Designing an antibody Fv against a Hydrogenimonas nucleotidyltransferase family protein

The target is a nucleotidyltransferase family protein from Hydrogenimonas: MAYLKSIKPDLKKKGIVTIALFGSYAKGDTSVYSDIDIAIKKEREFLKRFSPYDYFSTLNALRNDLVRHFHRPVDIFDLDSASPIKNIIEKEMIDA

Its site combines a helix bearing aromatic side chains, strands carrying aspartates, and a neighbouring loop. The binder starts as this antibody Fv: VH: EVQLQQSGPELVKPGASVKVSCKASGYTSRRYEMYWVKQSHGKSLEWIGYIIPIYGLISYNQKFKGKATLTVDKSSSTAFMHLNSLTSEDSAVYYCARLRLAIDNRPDYWGQGTSVTVSS VL: DIVLTQSPASLAVSLGQRATISCKASQSVTLGVISDLNWYQQKPGQPPKLLIYAAFLLQSAIPARFSGSGSGTDFTLNIHPVQEEDAATYYCQQSYKNTMTFGGGTKLEIK

Folding the sequences together gives this model.
Amino acid sequence: MAYLKSIKPDLKKKGIVTIALFGSYAKGDTSVYSDIDIAIKKEREFLKRFSPYDYFSTLNALRNDLVRHFHRPVDIFDLDSASPIKNIIEKEMIDA
Amino acid sequence: EVQLQQSGPELVKPGASVKVSCKASGYTSRRYEMYWVKQSHGKSLEWIGYIIPIYGLISYNQKFKGKATLTVDKSSSTAFMHLNSLTSEDSAVYYCARLRLAIDNRPDYWGQGTSVTVSS
Amino acid sequence: DIVLTQSPASLAVSLGQRATISCKASQSVTLGVISDLNWYQQKPGQPPKLLIYAAFLLQSAIPARFSGSGSGTDFTLNIHPVQEEDAATYYCQQSYKNTMTFGGGTKLEIK
Repeated sequence: MAYLKSIKPDLKKKGIVTIALFGSYAKGDTSVYSDIDIAIKKEREFLKRFSPYDYFSTLNALRNDLVRHFHRPVDIFDLDSASPIKNIIEKEMIDA
Repeated sequence: EVQLQQSGPELVKPGASVKVSCKASGYTSRRYEMYWVKQSHGKSLEWIGYIIPIYGLISYNQKFKGKATLTVDKSSSTAFMHLNSLTSEDSAVYYCARLRLAIDNRPDYWGQGTSVTVSS
Repeated sequence: DIVLTQSPASLAVSLGQRATISCKASQSVTLGVISDLNWYQQKPGQPPKLLIYAAFLLQSAIPARFSGSGSGTDFTLNIHPVQEEDAATYYCQQSYKNTMTFGGGTKLEIK
């Protein structure tokens, strides 16, 4: 959580306004092999400032940074997507 | 590296059942999201369903509801697809594929395929 | 279900030239910045191989001669320059709202 809070200002500059932890790490049910599940949300009207290419570049860099920091596989989920697990994620996530 | 190993070919009679296995290796055991596809000879790929066991979610193509049942055995890192009441129309190659649930849901790594032949 | 219509059904392209394959969706597969449209290559006796995801992103270890473009309902796969090993069937596939239908396929032959 502390690291996620520390990177939020840089993420806001790149149009990412929410970063949250969910899954086993949010529940406190972790092991050395647990993946880190991250949920993000974009700013309103993201396409006014950023291209789809900018978005995927930002997320790839974020994933790589988190993998480097936590030494775990990281999955990033976009809360603005139409995913069937969105409601589950929103109930269990912990905002940084 | 992610590897998906499927069970071998099946030759079965009409009305029988078959259980196709898909064993995963090379990634964490907590990621058993699995996508299943049918490919009849000379035809396109047709999705069957997917399973997300960590959230208790199973989704089926309406065409395959009642035909296919998806399960996962976490202790063996193996996904299963059970096909019942087989007819000649069920003869196909069946694939499993790892379903990425990240920002761009995609089947990225595929098993080698399992041929199912229903002969009268 | 979202229907994906590929064209042409088959094409023959000279070595070194450009192959262009179209995929049209019956409804948009784009939500904001994300287009849930993927491209696969399949050779006889093999599983599908992912080439392009999110309409334009190149999958790891896939040569840069493969490229994707489009958004909404109209998508294109380009192969340039075409090489002998590119003879295969190509499929578009959508994963919008986690319904995951495929196009009918496009067979590419090398003249």

Numbering is sequential along each chain, and binder residues are marked heavy or light. Every structure and effect here comes from computer prediction rather than measurement. Each variant is made from, and compared with, the best design so far, called the parent sequence.

1. In heavy Arg30→Ser + heavy Arg100→Ser + light Ala54→Gln + light Phe56→Leu, the original arginines only graze the target, light Ala54 touches target Phe56, and light Phe56 covers target Pro52, Tyr53 and Phe56. Is this a stronger or weaker candidate? Neither; predicted binding seems equivalent. Light Gln54 still meets target Phe56, while light Leu56 keeps only target Pro52. A new salt bridge from heavy Asp104 to target Arg63 may help offset the lost aromatic packing.

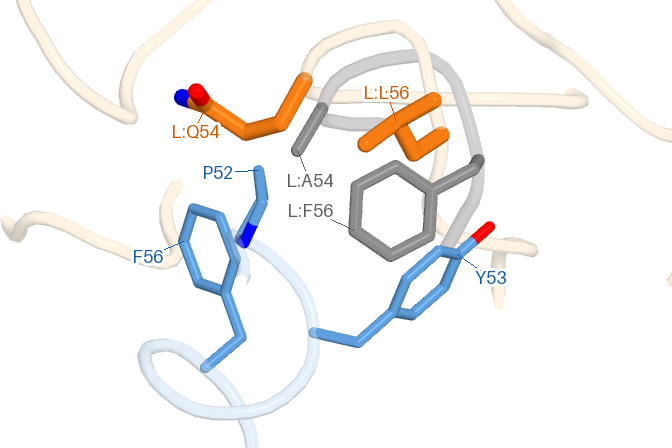
Light Phe56→Leu and light Ala54→Gln appear beside target Pro52, Tyr53 and Phe56, with old side chains gray, new ones orange and target residues blue. Here and below, any dashes link polar atoms that lie close in one sampled model; the description keeps to bonds found in a majority of the models.

2. Heavy Tyr55→Glu + heavy Ile103→Leu + light Leu31→Phe + light Asn98→Phe replaces residues touching, respectively, target Ile85 and Ile88; Phe56, Leu59 and Ile76; Ser81; and Pro84. Does the variant bind better? No, it is predicted to bind worse. It cannot be placed reliably, so the cause is unclear, though a charged glutamate would suit two isoleucines poorly.

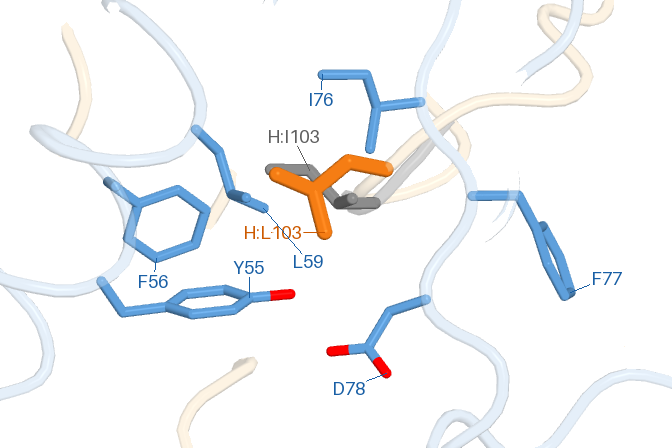
Heavy Ile103→Leu is shown with target Phe56, Leu59 and Ile76.

3. Consider heavy Arg31→Tyr + heavy Tyr50→Ser + heavy Leu57→Glu + heavy Ala102→Glu. The arginine forms salt bridges with target Asp35, Asp37 and Asp75; the others make glancing contacts. Is it true that recognition would suffer? Not true; modelled recognition stays steady. Heavy Tyr31 lies against target Phe22, Asp37, Phe77 and Ile85, perhaps compensating for the lost bridges and for repulsion between heavy Glu102 and target Asp75.

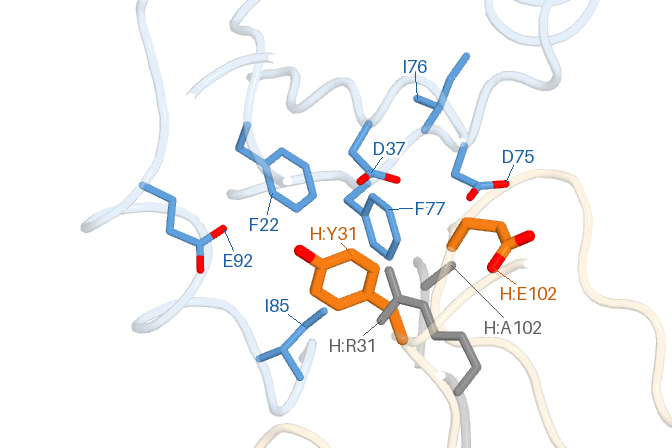
Heavy Arg31→Tyr and heavy Ala102→Glu appear near target Phe22, Asp75 and Phe77, with the old binder overlaid on the new pose.

4. Heavy Ile103→Met + light Asn98→Glu alters an isoleucine resting on target Phe56 and Leu59 and an asparagine on target Pro84. Would binding be stronger or weaker? Neither, the prediction suggests. Methionine keeps those contacts and the backbone hydrogen bond to target Ile76, adding target Tyr55; glutamate still meets the proline. Heavy position 103 apparently tolerates another hydrophobic shape.

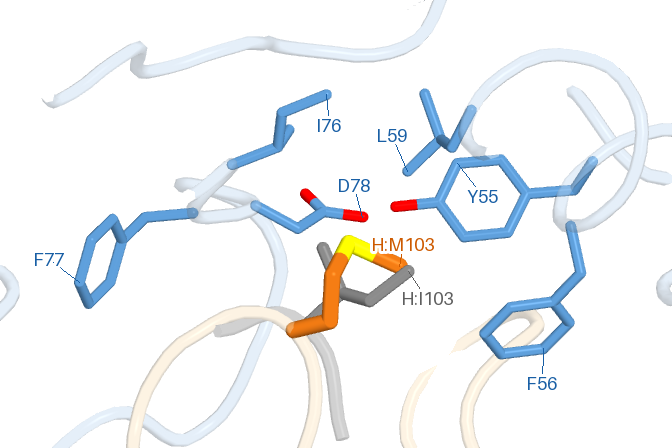
Heavy Ile103→Met is shown with target Tyr55, Phe56 and Leu59.

5. Does binding improve with heavy Leu57→Pro + light Asn98→Leu, where the original leucine skims target Pro84, Ile85 and Ile88 and the asparagine rests on target Pro84? No, computed binding is worse. No dependable arrangement emerges. Proline might distort heavy CDR2, but neither mutation is tested alone.

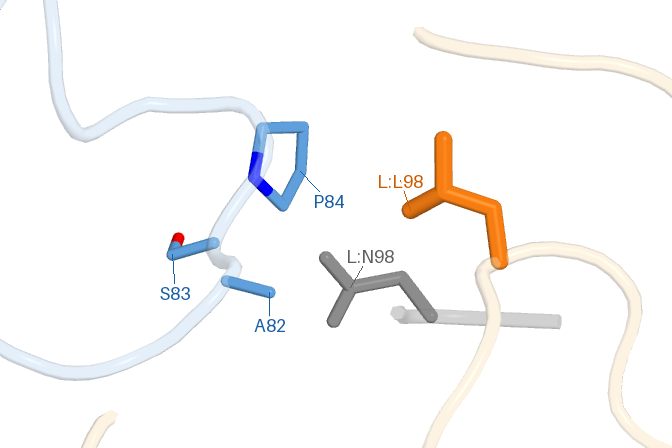
Light Asn98→Leu appears near target Ala82, Ser83 and Pro84, with the variant overlaid on the earlier pose.

6. Heavy Pro107→Asp + light Asp36→His changes two residues with no steady target contact. Is it true that this impairs recognition? Not true; predicted recognition improves, and this becomes the parent sequence. Neither new residue holds the target either. Elsewhere, heavy Ala102 settles against target Asp75 and Phe77, and heavy Asp104 takes over target Leu59 from heavy Ile103. The benefit may be indirect, through a repositioned heavy CDR3.

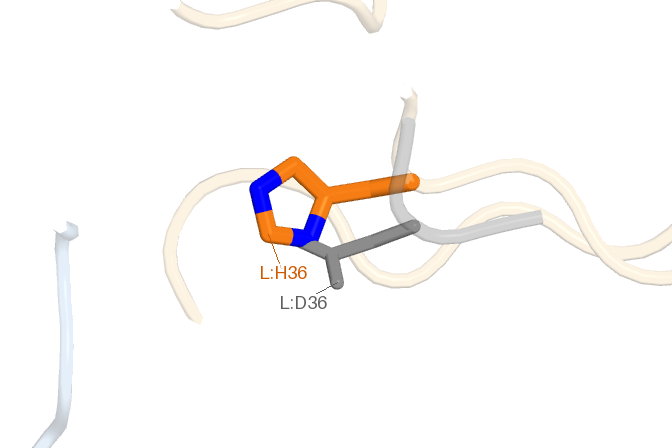
Light Asp36→His is shown with no target residue near enough to draw.

7. In light Ile34→Val + light Lys97→Gly, the isoleucine leans on target Tyr55 and the lysine brushes target Ala82. Is the variant a stronger or weaker candidate? Stronger, by prediction, and both mutations are carried forward. Light Val34 meets target Ser81, while the light Gly97 backbone and light His36 both hydrogen-bond to the backbone of target Ala82. Smaller side chains plausibly let the light chain approach this loop more closely.

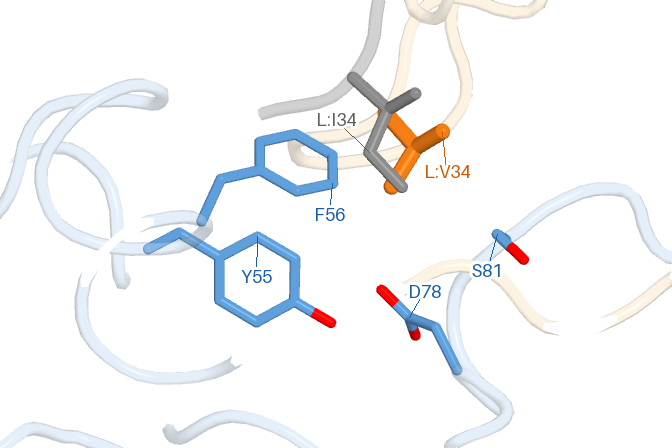
Light Ile34→Val is shown with target Tyr55, Asp78 and Ser81.

8. Heavy Ser29→Thr + light Tyr96→His replaces a serine hydrogen-bonded to target Asp75 and a tyrosine against target Ala82. Does it bind better? No, modelled binding is worse. Both replacements barely reach those partners, and light Gly97 loses its bond to target Ala82. The missing hydrogen bonds probably outweigh the packing gained elsewhere.

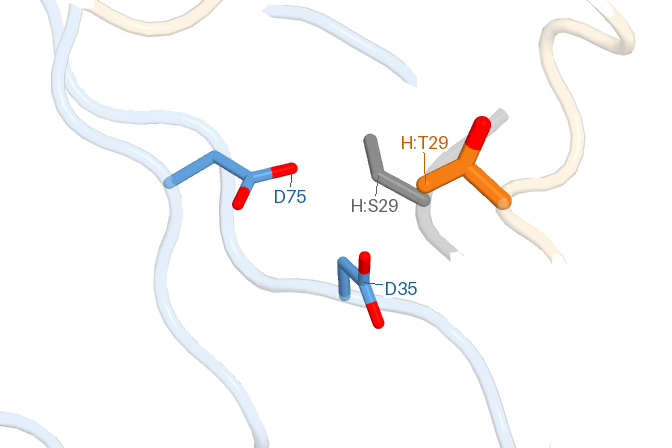
Heavy Ser29→Thr is shown with target Asp35 and Asp75.

9. Take heavy Ser29→Leu + light Phe56→Trp, where the serine bonds to target Asp75 and the phenylalanine covers target Pro52, Tyr53 and Phe56. Is it true that recognition would be impaired? True, and severely so in the prediction. The complex has no trustworthy pose to inspect. Leucine cannot supply serine's side-chain hydrogen bond, and tryptophan may be too bulky; either could contribute.

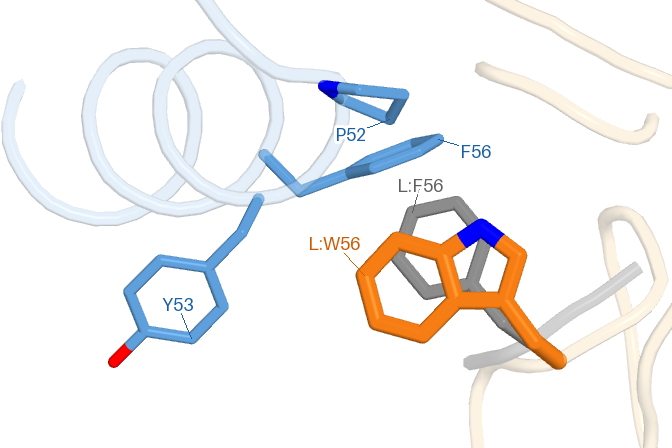
Light Phe56→Trp is shown with target Pro52, Tyr53 and Phe56.

10. Next comes heavy Arg30→Lys + heavy Tyr55→Leu + heavy Arg100→His + light Leu31→Ile. Heavy Arg30 is peripheral, heavy Tyr55 covers target Ile85 and Ile88, heavy Arg100 pairs with target Asp75, and light Leu31 lines target Asp80 to Ala82. Stronger or weaker? Predicted binding is far weaker. The binder's placement is uncertain, but histidine, shorter and mostly neutral, is unlikely to preserve the salt bridge.

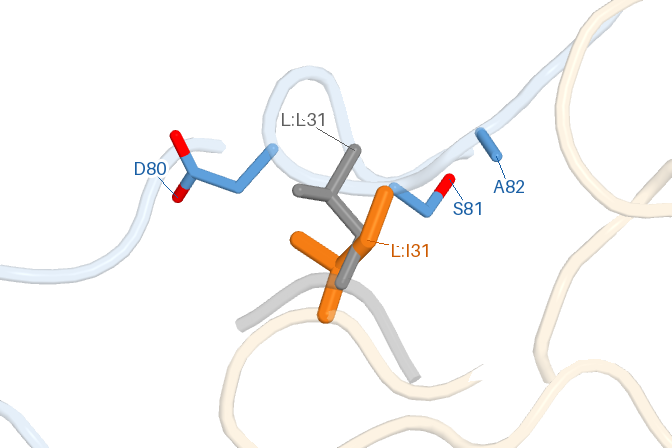
Light Leu31→Ile is shown with target Asp80, Ser81 and Ala82.

11. In heavy Ile52→Lys + heavy Asp104→Gly, the isoleucine touches target Pro84, while the aspartate meets target Leu59, bridges to target Arg63 and bonds to the target Ile76 backbone. Does binding improve? No, it is computed to be far worse. Neither replacement keeps a steady contact. Although heavy Arg31 regains salt bridges, losing two points of support probably costs more.

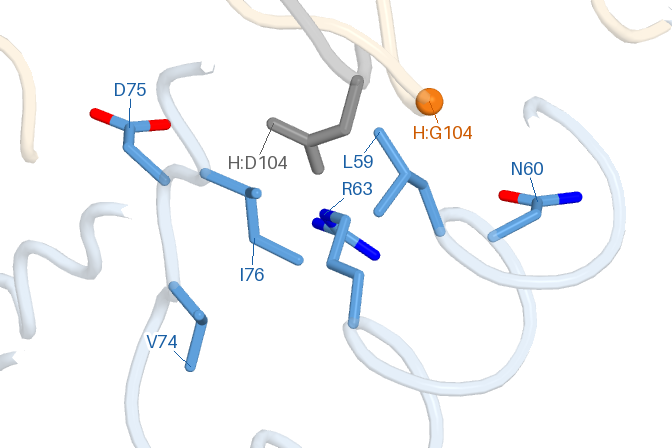
Heavy Asp104→Gly is shown with target Leu59, Arg63 and Ile76.

12. Light Val34→Ile + light Phe56→Ser changes the valine on target Ser81 and the ring on target Pro52, Tyr53 and Phe56. Would recognition be impaired? Yes, predicted recognition falls sharply. Light Ile34 reaches target Tyr55, Asp78 and Ser81, but light Ser56 leaves the aromatic patch, and several heavy-chain contacts disappear. A small polar side chain seems a poor substitute for the ring, although isoleucine may also shift the fit.

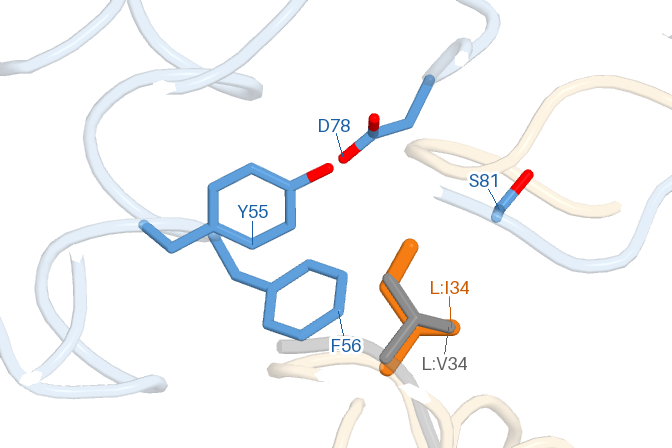
Light Val34→Ile is shown with target Tyr55, Asp78 and Ser81.

13. Light His36→Asp + light Gln59→Glu replaces the histidine bonded to target Ala82 and a glutamine with no lasting contact. Is this candidate stronger or weaker? Much weaker, as modelled. No convincing pose forms. Losing the histidine's bond, or adding negative charge against an aspartate-rich site, could be responsible.

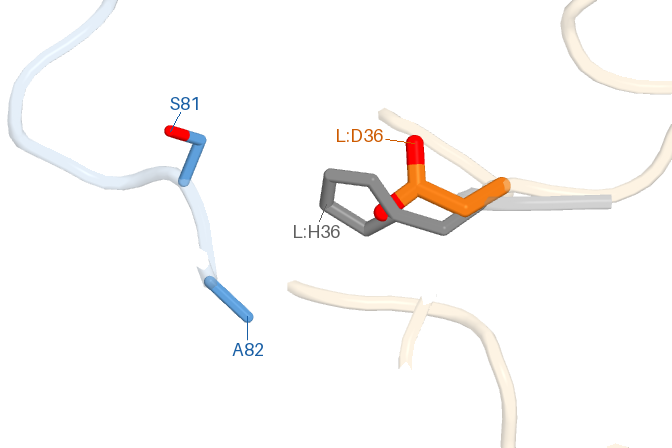
Light His36→Asp is shown with target Ser81 and Ala82.

14. Consider heavy Arg31→Tyr + heavy Asp108→Gly + light Leu31→Asp + light His36→Asp. Heavy Arg31 bridges to target Asp37 and touches target Phe22 and Phe77, heavy Asp108 has no steady partner on the target, and both light residues meet target Ala82. Does it bind better? No, it is expected to bind worse. Tyrosine keeps the packing, but light Asp31 sits near target Asp78, and light Asp36 and Gly97 form no bonds to target Ala82. Repulsion and a looser hold on the loop are likely causes.

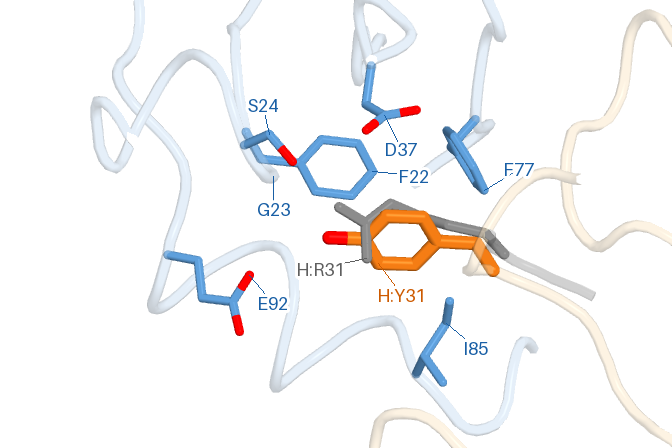
Heavy Arg31→Tyr is shown with target Phe22, Asp37 and Phe77.

15. Heavy Arg31→Tyr + light Leu57→Pro replaces the arginine paired with target Asp37 and a leucine on target Phe56. Is it true that recognition suffers? True; the predicted loss is large. Proline retains its contact, but tyrosine only hydrogen-bonds to target Asp37, and heavy Ser29 and Arg100 lose their bonds to target Asp75. This suggests a shifted heavy chain, rather than a general intolerance of tyrosine, which variant 3 accommodates.

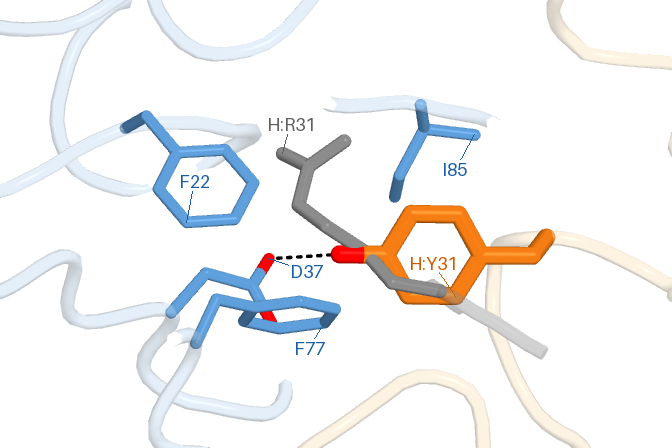
Heavy Arg31→Tyr appears near target Phe22, Asp37 and Phe77, with the old binder overlaid on the new pose.

16. Now take heavy Arg31→Tyr + heavy Asp104→Leu + light Val33→Gly + light Leu57→Pro. The original heavy residues bridge to target Asp37 and Arg63, respectively; light Val33 nestles among target Lys42, Phe46, Leu47, Pro52 and Tyr55; and light Leu57 meets target Phe56. Stronger or weaker? Predicted binding is stronger, and this becomes the parent sequence. Heavy Leu104 lies along target Phe56, Leu59, Asn60 and Arg63, heavy Tyr31 covers target Phe22, Asp37 and Phe77, and heavy Tyr55 gains a hydrogen bond to target Glu92. Light Pro57 keeps its contact, while light Gly33 gives up most packing. Only the mutations at heavy 104 and light 33 distinguish this from variant 15, so one or both make the difference. Leucine plausibly suits the hydrophobic helix while removing a negative charge near target Asp75.

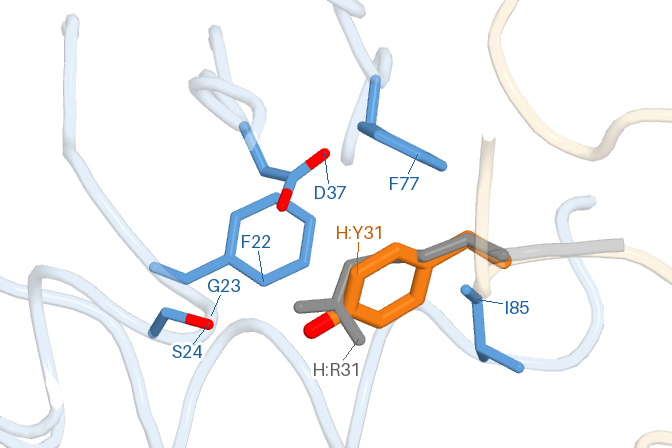
Heavy Arg31→Tyr is shown with target Phe22, Asp37, Phe77 and Ile85.

17. Does binding improve with light Tyr53→Asp + light Asn98→His, where the framework tyrosine just brushes target Phe56 and the asparagine now lacks steady contact? No, computed binding is far worse, and the pose is unresolved. Those sparse contacts do not explain the loss; the tyrosine might support nearby binding loops.

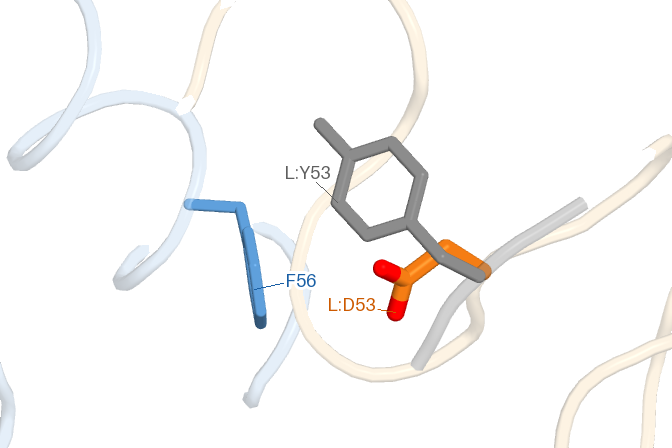
Light Tyr53→Asp appears near target Phe56, with the variant overlaid on the earlier pose.

18. In heavy Ser29→Thr + heavy Tyr50→Arg + light Gly32→Ile + light Phe56→Glu, the original heavy residues only skim the target, the glycine backbone bonds to target Lys42, and the phenylalanine covers target Pro52, Tyr53 and Phe56. Is it true that recognition is impaired? True, according to the prediction. Heavy Thr29 stays peripheral, heavy Arg50 meets target Pro84, and light Ile32 keeps the bond and adds packing on target Lys42 and Asp80. Light Glu56, however, loses the aromatic patch, which probably outweighs those gains.

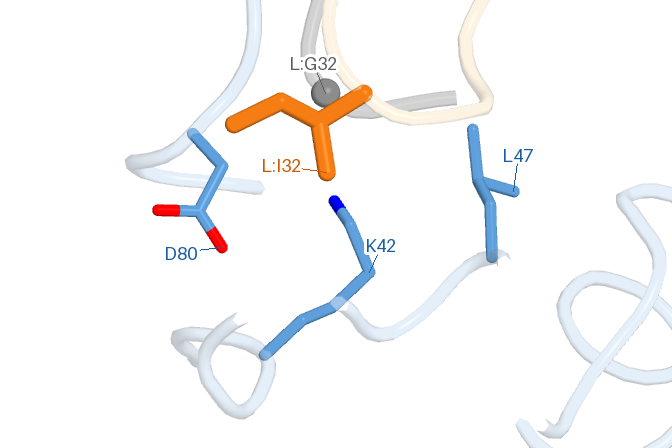
Light Gly32→Ile is shown with target Lys42, Leu47 and Asp80.

The best design is variant 16, which also carries the mutations of variants 6 and 7. Its interface is modelled with confidence, and it is predicted to bind far better than the starting design: VH: EVQLQQSGPELVKPGASVKVSCKASGYTSRYYEMYWVKQSHGKSLEWIGYIIPIYGLISYNQKFKGKATLTVDKSSSTAFMHLNSLTSEDSAVYYCARLRLAILNRDDYWGQGTSVTVSS VL: DIVLTQSPASLAVSLGQRATISCKASQSVTLGGVSHLNWYQQKPGQPPKLLIYAAFPLQSAIPARFSGSGSGTDFTLNIHPVQEEDAATYYCQQSYGNTMTFGGGTKLEIK

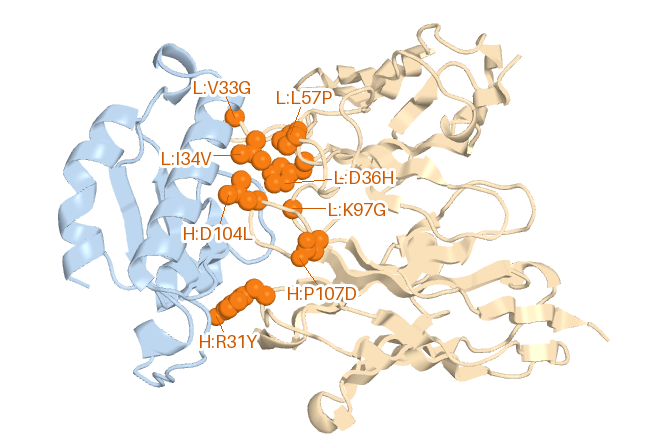
The final complex shows the target in pale blue, the binder in pale orange, and side chains that differ from the start as orange spheres.

The predictions favor hydrophobic cover for the target helix around Phe56 and Leu59: isoleucine or methionine at heavy 103, leucine at heavy 104 and phenylalanine at light 56. The heavy 103 backbone also bonds to target Ile76. On the strands, heavy Arg100 balances target Asp75, while heavy Tyr31 can cover target Phe22 and Phe77, depending on the accompanying mutations. Heavy Ile52 and Tyr55 supply nonpolar surface for target Pro84, Ile85 and Ile88. At target Ser81 and Ala82, the favored arrangement is light Leu31 and compact light Val34 for packing, with light His36 and Gly97 bonding to the target backbone.

The predictions disfavor variants with aspartate at light 31, 36 or 53, serine, glutamate or tryptophan at light 56, lysine at heavy 52 with glycine at heavy 104, or replacements for heavy Ser29 or Tyr55. Since every variant combines mutations, these preferences are firmer for the combinations than for any single residue.